Student: The target is an acylphosphatase from the DPANN group: MKSVKLIITGDVTLVGFRYFIRENAIKLNLKGYVRNIQDKVEVIFEGQEENVNKMIELCKKGPTFSKVTNVEINELNSQGFTTFEIR

The starting binder is a nanobody, numbered sequentially along its chain: QVQLQESGGGLVQAGGSLRLSCAASGRTSDILATGWFRQAPGKEREFVAAINRNGSGTNYADSVKGRFTISRDNAKNTVYLQMNSLKPEDTAVYYCAALTLNPSGRLELYWGQGTQVTVSS

Structure prediction before any mutation:
């Protein structure tokens, strides 16, 4: 079980990034949430380490129209999320 | 369902300008962002520019920054690509693409048929 917080910087808001993350979190059985904070995307997700690592790589790429310039990664203790939400 | 129709391509001399249009029809309220890709012969399709629904967010490939401007006219459901200071390396088929969010929360990507831009030296 691995839990992480990402802060994603770039041209990342209003291009479907939150929905991209939710779709992939569901596919990878990851729980947590995603939200826009000003011009950045914050996401917290937890689950099996292999799938957490896959999600990190997906977030570095982003959806078709995004341009990711930085991903800040912080490992967390398990938070106990049971769903994945867009906030 | 969204349909996209590109127009405005053609032949232009280096240093010249063209304006491409992408008219959207169908469920245009589902569109989150619209943009342009291009594909030269023998090369992969590459991102050119994108604009979000409200027009406040734009994104450009480094190779076109300062020369190309993307804009939108919401009343016409049309996105424009103003291409200035064109170079022979801008020669490609230009494709409009729209990223949509359907009512069930699923992302979908729709493509136009493409419009040829040829820049002669």
């Amino acid at each position: 079980m691995k839990s992480v917080k990402l802060i994603i910087t770039g041209d990342v808001t209003l291009v479907g990034f939150r929905y991209f993350i939710r779709e992939n979190a569901i596919k990878l059985n990851l729980k947590g949430y995603v939200r826009n904070i000003q011009d950045k995307v914050e996401v917290i997700f937890e689950g099996q380490e292999e799938n957490v690592n896959k999600m990190i790589e997906l977030c570095k790429k982003g959806p078709t129209f995004s341009k990711v310039t930085n991903v800040e990664i912080n490992e967390l203790n398990s938070q106990g999320f049971t769903t994945f939400e867009i906030r | 369902q969204v349909q996209l129709q590109e127009s405005g391509g053609g032949l232009v001399q280096a240093g010249g300008s063209l304006r491409l249009s992408c008219a959207a029809s169908g469920r245009t309220s589902d569109i989150l962002a619209t943009g342009w890709f291009r594909q030269a012969p023998g090369k992969e399709r590459e991102f050119v520019a994108a604009i979000n629904r409200n027009g406040s967010g734009t994104n450009y490939a480094d190779s076109v920054k300062g020369r190309f401007t993307i804009s939108r006219d919401n009343a016409k459901n049309t996105v424009y690509l103003q291409m200035n200071s064109l170079k022979p390396e801008d020669t490609a088929v230009y494709y409009c693409a729209a990223l949509t969010l359907n009512p069930s929360g699923r992302l979908e990507l729709y493509w136009g048929q493409g419009t040829q831009v040829t820049v002669s030296s």

Where do they meet?

Tutor: The target offers loop residues Leu14, Val15, Gly16, Thr64 and Phe65, helical Tyr19, Phe20, Arg22, Glu23 and Ile26, and strand residues Asp11 and Lys67. The binder's CDR loops and framework surround Phe65, while CDR3 also reaches the helical face. Every structure and binding effect here, however plausible, is computed and not measured. Each step is compared with the best design so far, the template.

Student: Is the binder with Gly105Glu, Leu107Gly and Leu109Pro an upgrade or a downgrade?

Tutor: A predicted downgrade. In CDR3, Leu107 lay against the target's Tyr19, Phe20 and Glu23, Leu109 against Phe65, and Gly105 grazed Arg22 and Glu23. The variant has no reliable pose, but losing both leucines plausibly costs hydrophobic contact.

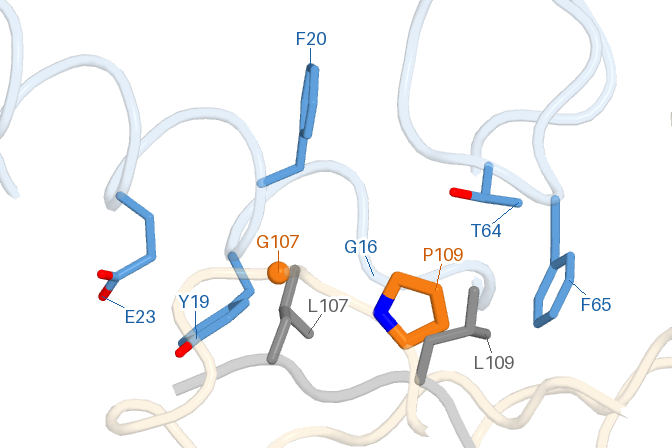
Leu107Gly and Leu109Pro near the target's Tyr19, Phe20 and Phe65, with old side chains gray, new ones orange and target residues blue. Here and below, any dashes link polar atoms that lie close in one sampled model; a bond that most other predictions lack is treated as absent in the text.

Student: Is the variant with Gly35Val and Thr58Arg worse than the template?

Tutor: Yes, far worse by prediction, with no dependable placement. Gly35 in CDR1 just brushed the target's Phe65, so valine may crowd that ring. Thr58 in CDR2 had no consistent contact.

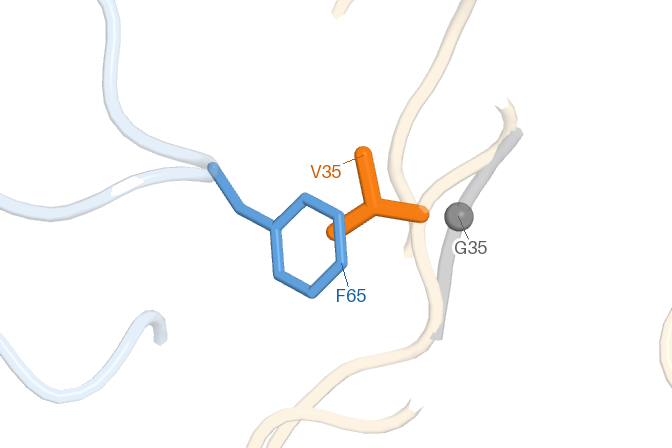
Gly35Val beside the target's Phe65, overlaid on the template's pose.

Student: Do Ala33Glu and Leu101Ile strengthen or weaken the complex?

Tutor: They are predicted to weaken it, leaving the pose uncertain. Ala33 in CDR1 met the target's Phe65, and Leu101 in CDR3 met Tyr19. Burying a charge or shifting leucine's branch could each hurt.

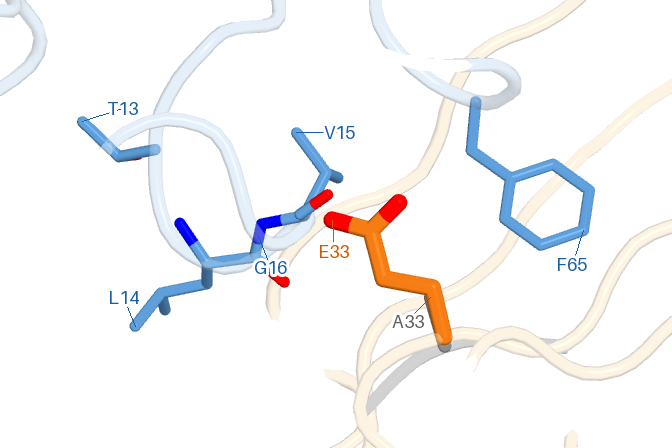
Ala33Glu near the target's Val15 and Phe65, overlaid on the template's pose.

Student: True or false: Asn59Tyr with Leu99Tyr makes a weaker binder.

Tutor: True, as modelled. Asn59 in CDR2 touched the target's Asp11 and hydrogen-bonded to Phe65's backbone, while Leu99 in CDR3 rested on Phe65. The rings may be too large, though no trustworthy pose shows it.

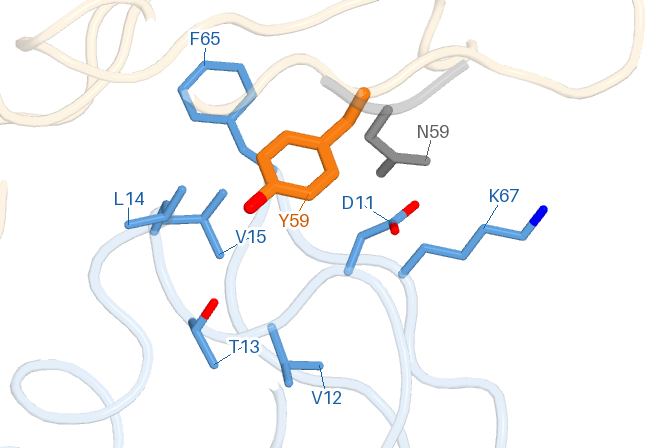
Asn59Tyr near the target's Asp11 and Phe65.

Student: Would adopting Ala33Val and Asn52Asp improve our hit?

Tutor: Yes, a predicted improvement, and this becomes the template. Val33 keeps the target's Phe65 and adds Val15, probably filling hydrophobic space. Asp52 in CDR2 touches Leu14 less than asparagine did. Elsewhere, the binder's Lys65 is no longer near the like-charged target Lys67, though Asn59's hydrogen bond and Leu109's Phe65 contact go.

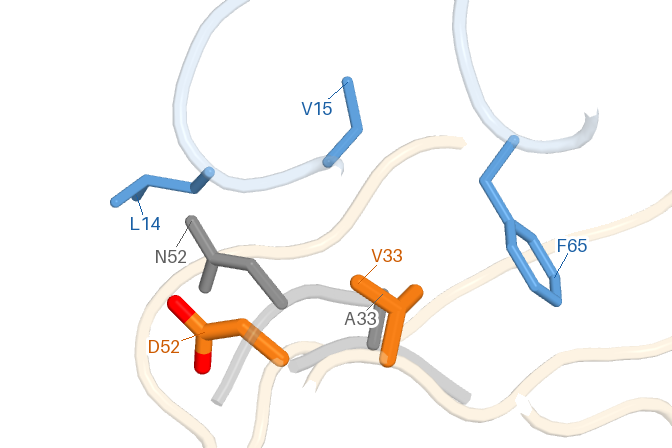
Ala33Val and Asn52Asp with the target's Leu14, Val15 and Phe65.

Student: Are Leu99Ile and Gly105Pro an upgrade or a downgrade?

Tutor: A computed downgrade, without a settled pose. Leu99 contacted the target's Phe65, and Gly105 skimmed Arg22. Isoleucine may fit differently, or proline may constrain CDR3 awkwardly.

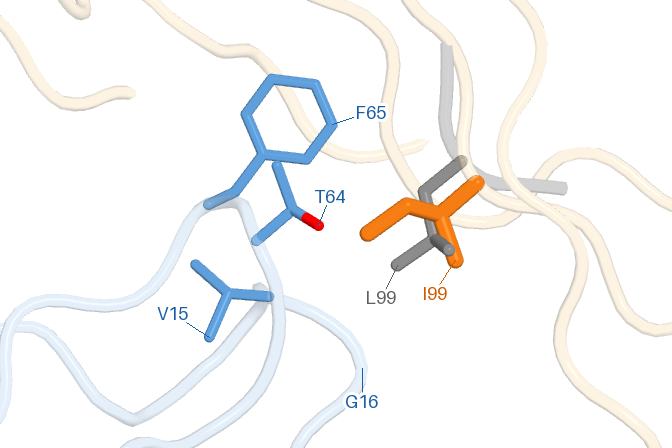
Leu99Ile near the target's Thr64 and Phe65.

Student: Is the variant with Asp52Asn and Leu99Asp worse than the template?

Tutor: No, it is predicted to be about equivalent, so the template stays. Residue 52 still grazes the target's Leu14, Asp99 still meets Phe65, and the binder's Arg106 gains a salt bridge to Glu23. Position 99 apparently need not be hydrophobic.

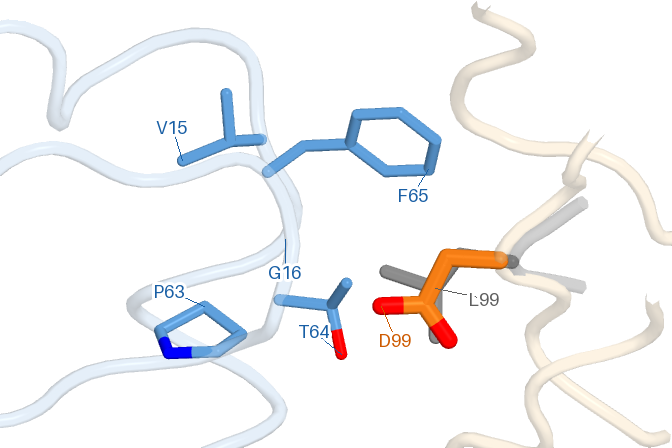
Leu99Asp near the target's Thr64 and Phe65.

Student: Do Ala50Phe and Leu101Phe strengthen or weaken the complex?

Tutor: They weaken it in the prediction. In CDR2, Phe50 adds the target's Leu14 and Val15 to alanine's Phe65 contact, and Phe101 keeps Tyr19. These contacts don't explain the loss.

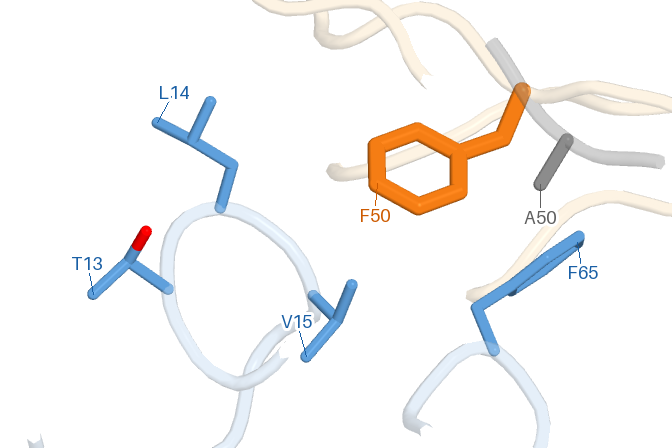
Ala50Phe with the target's Leu14, Val15 and Phe65.

Student: True or false: Gly35Gln with Asp52Trp makes a weaker binder.

Tutor: True, it is expected to be much weaker, and its placement is unclear. Gly35 lightly touched the target's Phe65, as Asp52 did Leu14. Either larger side chain might obstruct those loops.

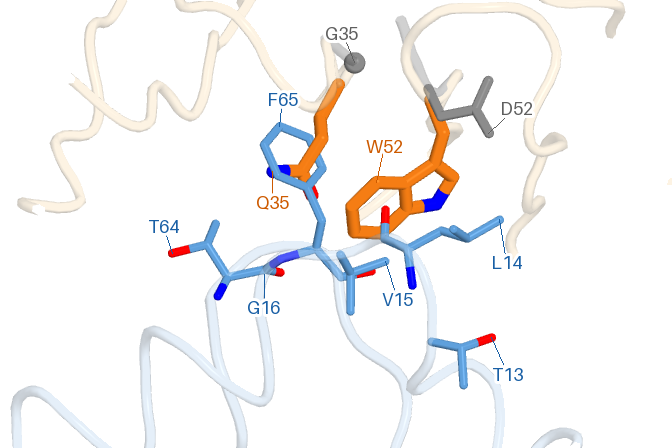
Asp52Trp and Gly35Gln near the target's Leu14 and Phe65, overlaid on the template's pose.

Student: Would adopting Thr34Asn, Leu101Ala and Leu107Ser improve our hit?

Tutor: No, a large predicted setback, with no credible pose. Thr34 in CDR1 hardly met the target's Phe65, but both leucines covered Tyr19, and Leu107 also covered Phe20. Shrinking them probably leaves those rings exposed.

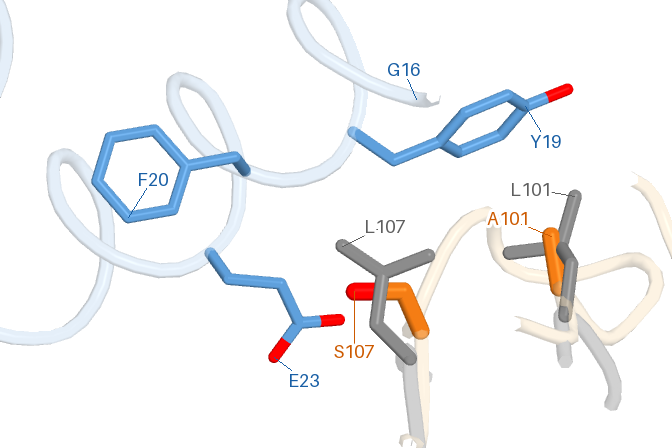
Leu107Ser and Leu101Ala near the target's Tyr19 and Phe20.

Student: Are Gly57Ile and Arg106Tyr an upgrade or a downgrade?

Tutor: A predicted upgrade, and both carry forward. Ile57 in CDR2 reaches the target's Leu14, where glycine had no steady partner. Tyr106 in CDR3 lies against Glu23, which arginine only brushed. Either added surface could help.

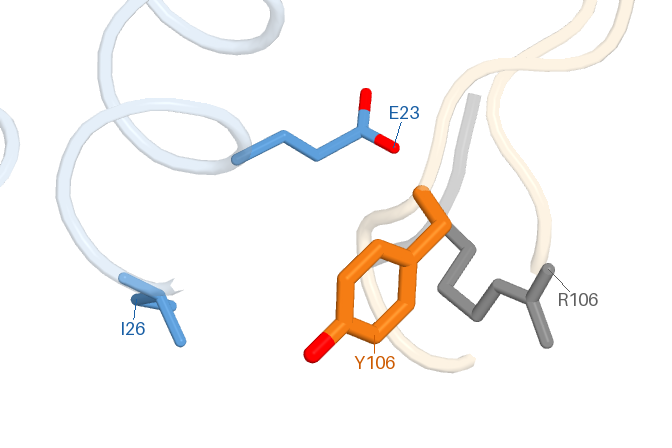
Arg106Tyr with the target's Glu23 and Ile26.

Student: Is the variant with Asn59Tyr and Leu107Tyr worse than the template?

Tutor: Yes, far worse as computed, and no firm pose emerges. Asn59 met the target's Asp11. Leu107 fitted against Tyr19, Phe20 and Glu23, with a backbone hydrogen bond to Glu23. Tyrosine may overfill either spot.

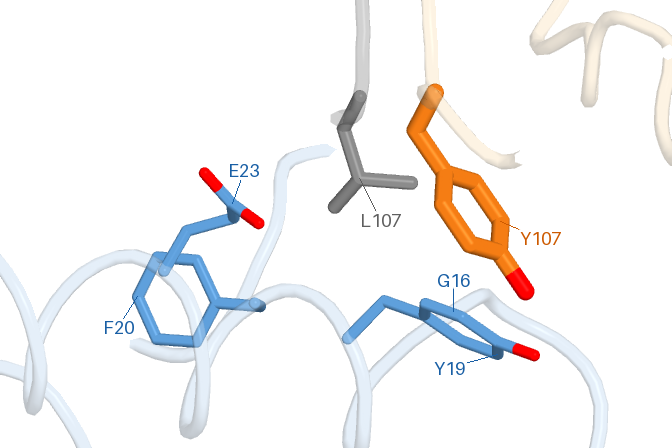
Leu107Tyr near the target's Tyr19, Phe20 and Glu23.

Student: Do Leu101Tyr, Gly105Phe and Leu109Met strengthen or weaken the complex?

Tutor: They are predicted to weaken it greatly. Tyr101 keeps the target's Tyr19 and adds hydrogen bonds to Arg22 and Glu23, while Met109 adds Phe65 to its Thr64 contact. The binder's Leu32 and Phe47 gain contacts too. Phe105 loses glycine's backbone bond to Arg22 and finds no partner, but that hardly explains so large a drop.

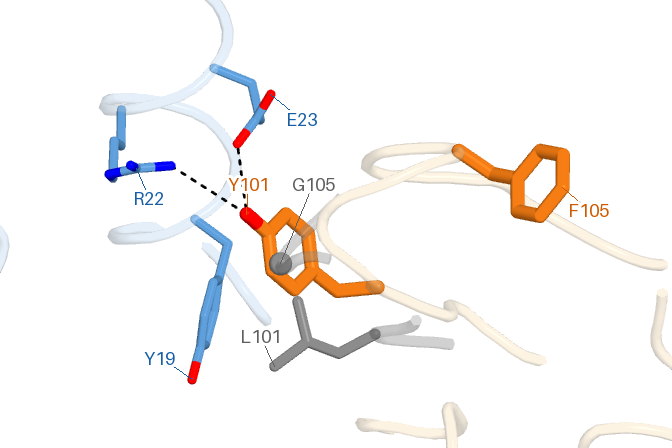
Leu101Tyr and Gly105Phe with the target's Tyr19, Arg22 and Glu23.

Student: True or false: Asn59Thr, Leu99Thr and Gly105Leu together make a weaker binder.

Tutor: False, it is predicted to be stronger, and becomes the template. Thr59 keeps the target's Asp11 and Thr99 keeps Phe65, which the binder's Phe47 and Ala97 now rejoin. Leu105 trades the Arg22 backbone bond for contact with Tyr19. Covering that ring may help, though no swap is isolated.

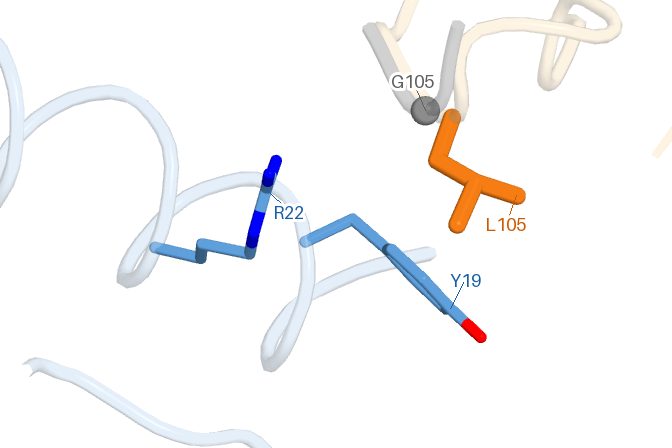
Gly105Leu with the target's Tyr19 and Arg22.

Student: Would adopting Gly35Leu and Ala97Leu improve our hit?

Tutor: No, a major setback in the prediction, with the pose unresolved. Gly35 and CDR3's Ala97 both bordered the target's Phe65, so leucines could occupy the room its ring needs.

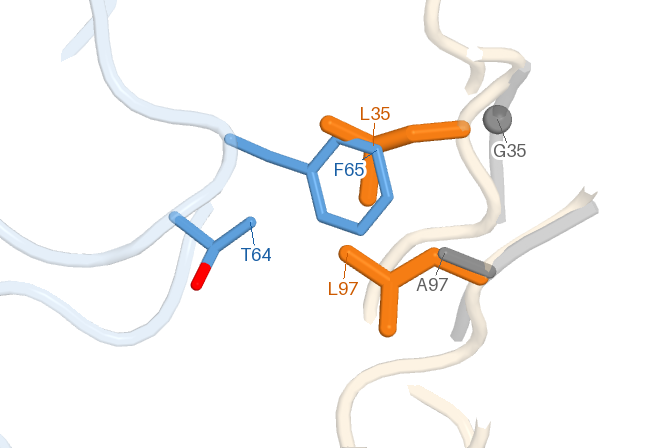
Gly35Leu and Ala97Leu near the target's Thr64 and Phe65, overlaid on the template's pose.

Student: Are Asp52Pro and Ala98Ser an upgrade or a downgrade?

Tutor: A computed upgrade, giving a new template. Pro52 sits against the target's Leu14, which aspartate only grazed, and its nonpolar ring plausibly suits leucine better. Ser98 in CDR3, like alanine, scarcely touches Phe65. The gain comes despite Val33 losing Val15 and Ile57 losing Leu14.

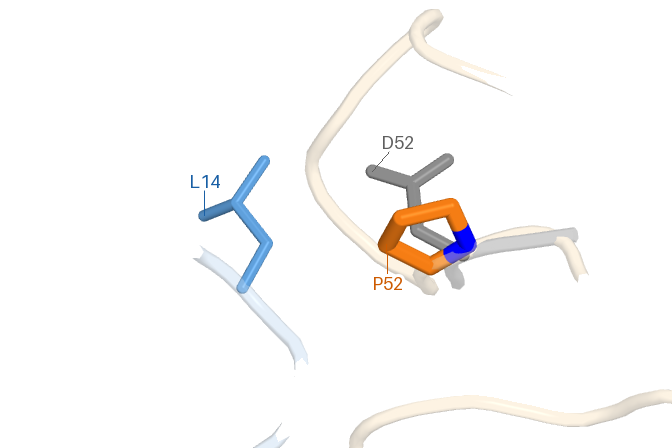
Asp52Pro beside the target's Leu14.

Student: Is the variant with Ser104Pro and Leu107Val worse than the template?

Tutor: Yes, it is predicted to be much worse. Val107 holds the target's Tyr19 and the backbone bond to Glu23 but loses Gly16 and Phe20, suggesting it is too short. Pro104 in CDR3 drops serine's faint Arg22 contact, and Tyr106 loses its hold on Glu23.

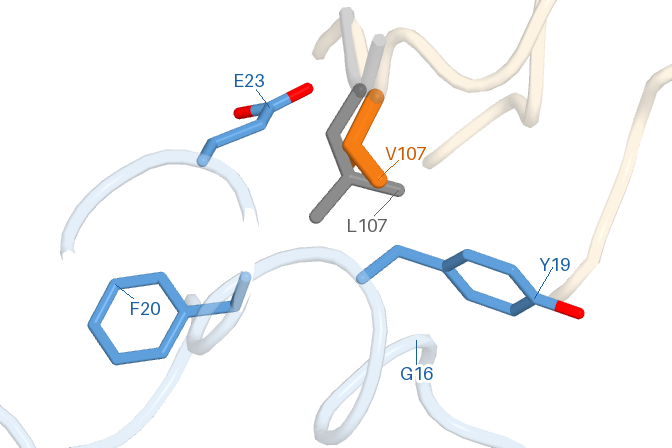
Leu107Val with the target's Gly16, Tyr19, Phe20 and Glu23.

Student: Do Leu32Phe and Leu107Ile strengthen or weaken the complex?

Tutor: They weaken it sharply, as modelled. Leu32 in CDR1 skimmed the target's Leu14 and Gly16, whereas Phe32 presses on Val15 and Gly16. Ile107 keeps all of leucine's partners, so the contacts leave the drop unexplained.

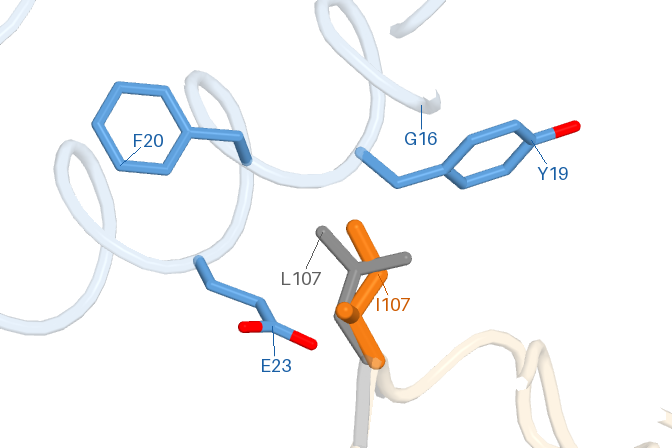
Leu107Ile with the target's Gly16, Tyr19, Phe20 and Glu23.

Student: True or false: Leu32Pro with Gly35Arg makes a weaker binder.

Tutor: True, far weaker by prediction, with no reliable placement. Both original residues touched the target only lightly. Proline may distort CDR1, and arginine would put bulk and charge beside the target's Phe65.

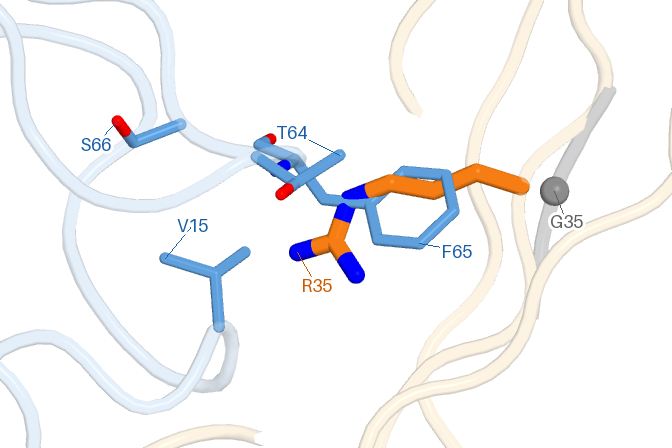
Gly35Arg near the target's Thr64 and Phe65, overlaid on the template's pose.

Student: Which design is best overall?

Tutor: The template carrying Ala33Val, Asn52Pro, Gly57Ile, Asn59Thr, Ala98Ser, Leu99Thr, Gly105Leu and Arg106Tyr. It is predicted to bind far better than the start, with a confidently modelled interface: QVQLQESGGGLVQAGGSLRLSCAASGRTSDILVTGWFRQAPGKEREFVAAIPRNGSITTYADSVKGRFTISRDNAKNTVYLQMNSLKPEDTAVYYCASTTLNPSLYLELYWGQGTQVTVSS

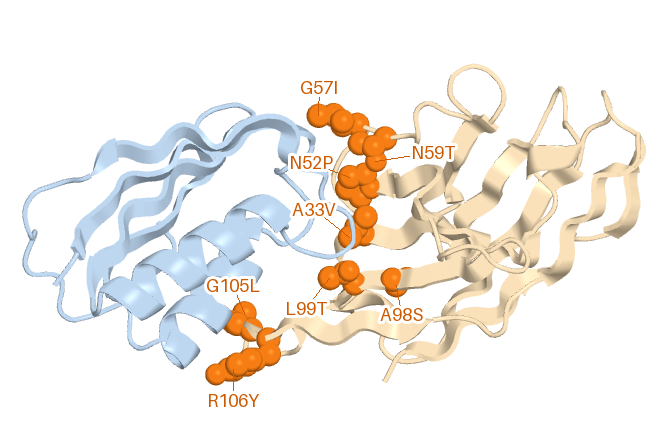
The final complex, with the target pale blue, the binder pale orange and side chains that differ from the start as orange spheres.

Student: What does this target want from a binder?

Tutor: The predictions favor a roomy, mostly nonpolar pocket for the target's Phe65, lined by the binder's Val33, Phe37, Phe47, Ala50, Ala97 and Thr99, with glycine at 35. On the helical face, they favor binder leucines at 101, 105 and 107 over Tyr19, with Leu107 also reaching Gly16 and Phe20 and bonding through its backbone to Glu23. At the edges, the binder's Pro52 meets Leu14, Thr59 meets Asp11, Tyr106 meets Glu23, and Leu109 meets Thr64.

They disfavor any tested side chain at binder position 35, bulk at 50 or 97, tyrosine at 59, and replacing Leu101 or Leu107. Swaps always came in groups, so each preference is an inference, but fit appears to matter more than simply adding contacts.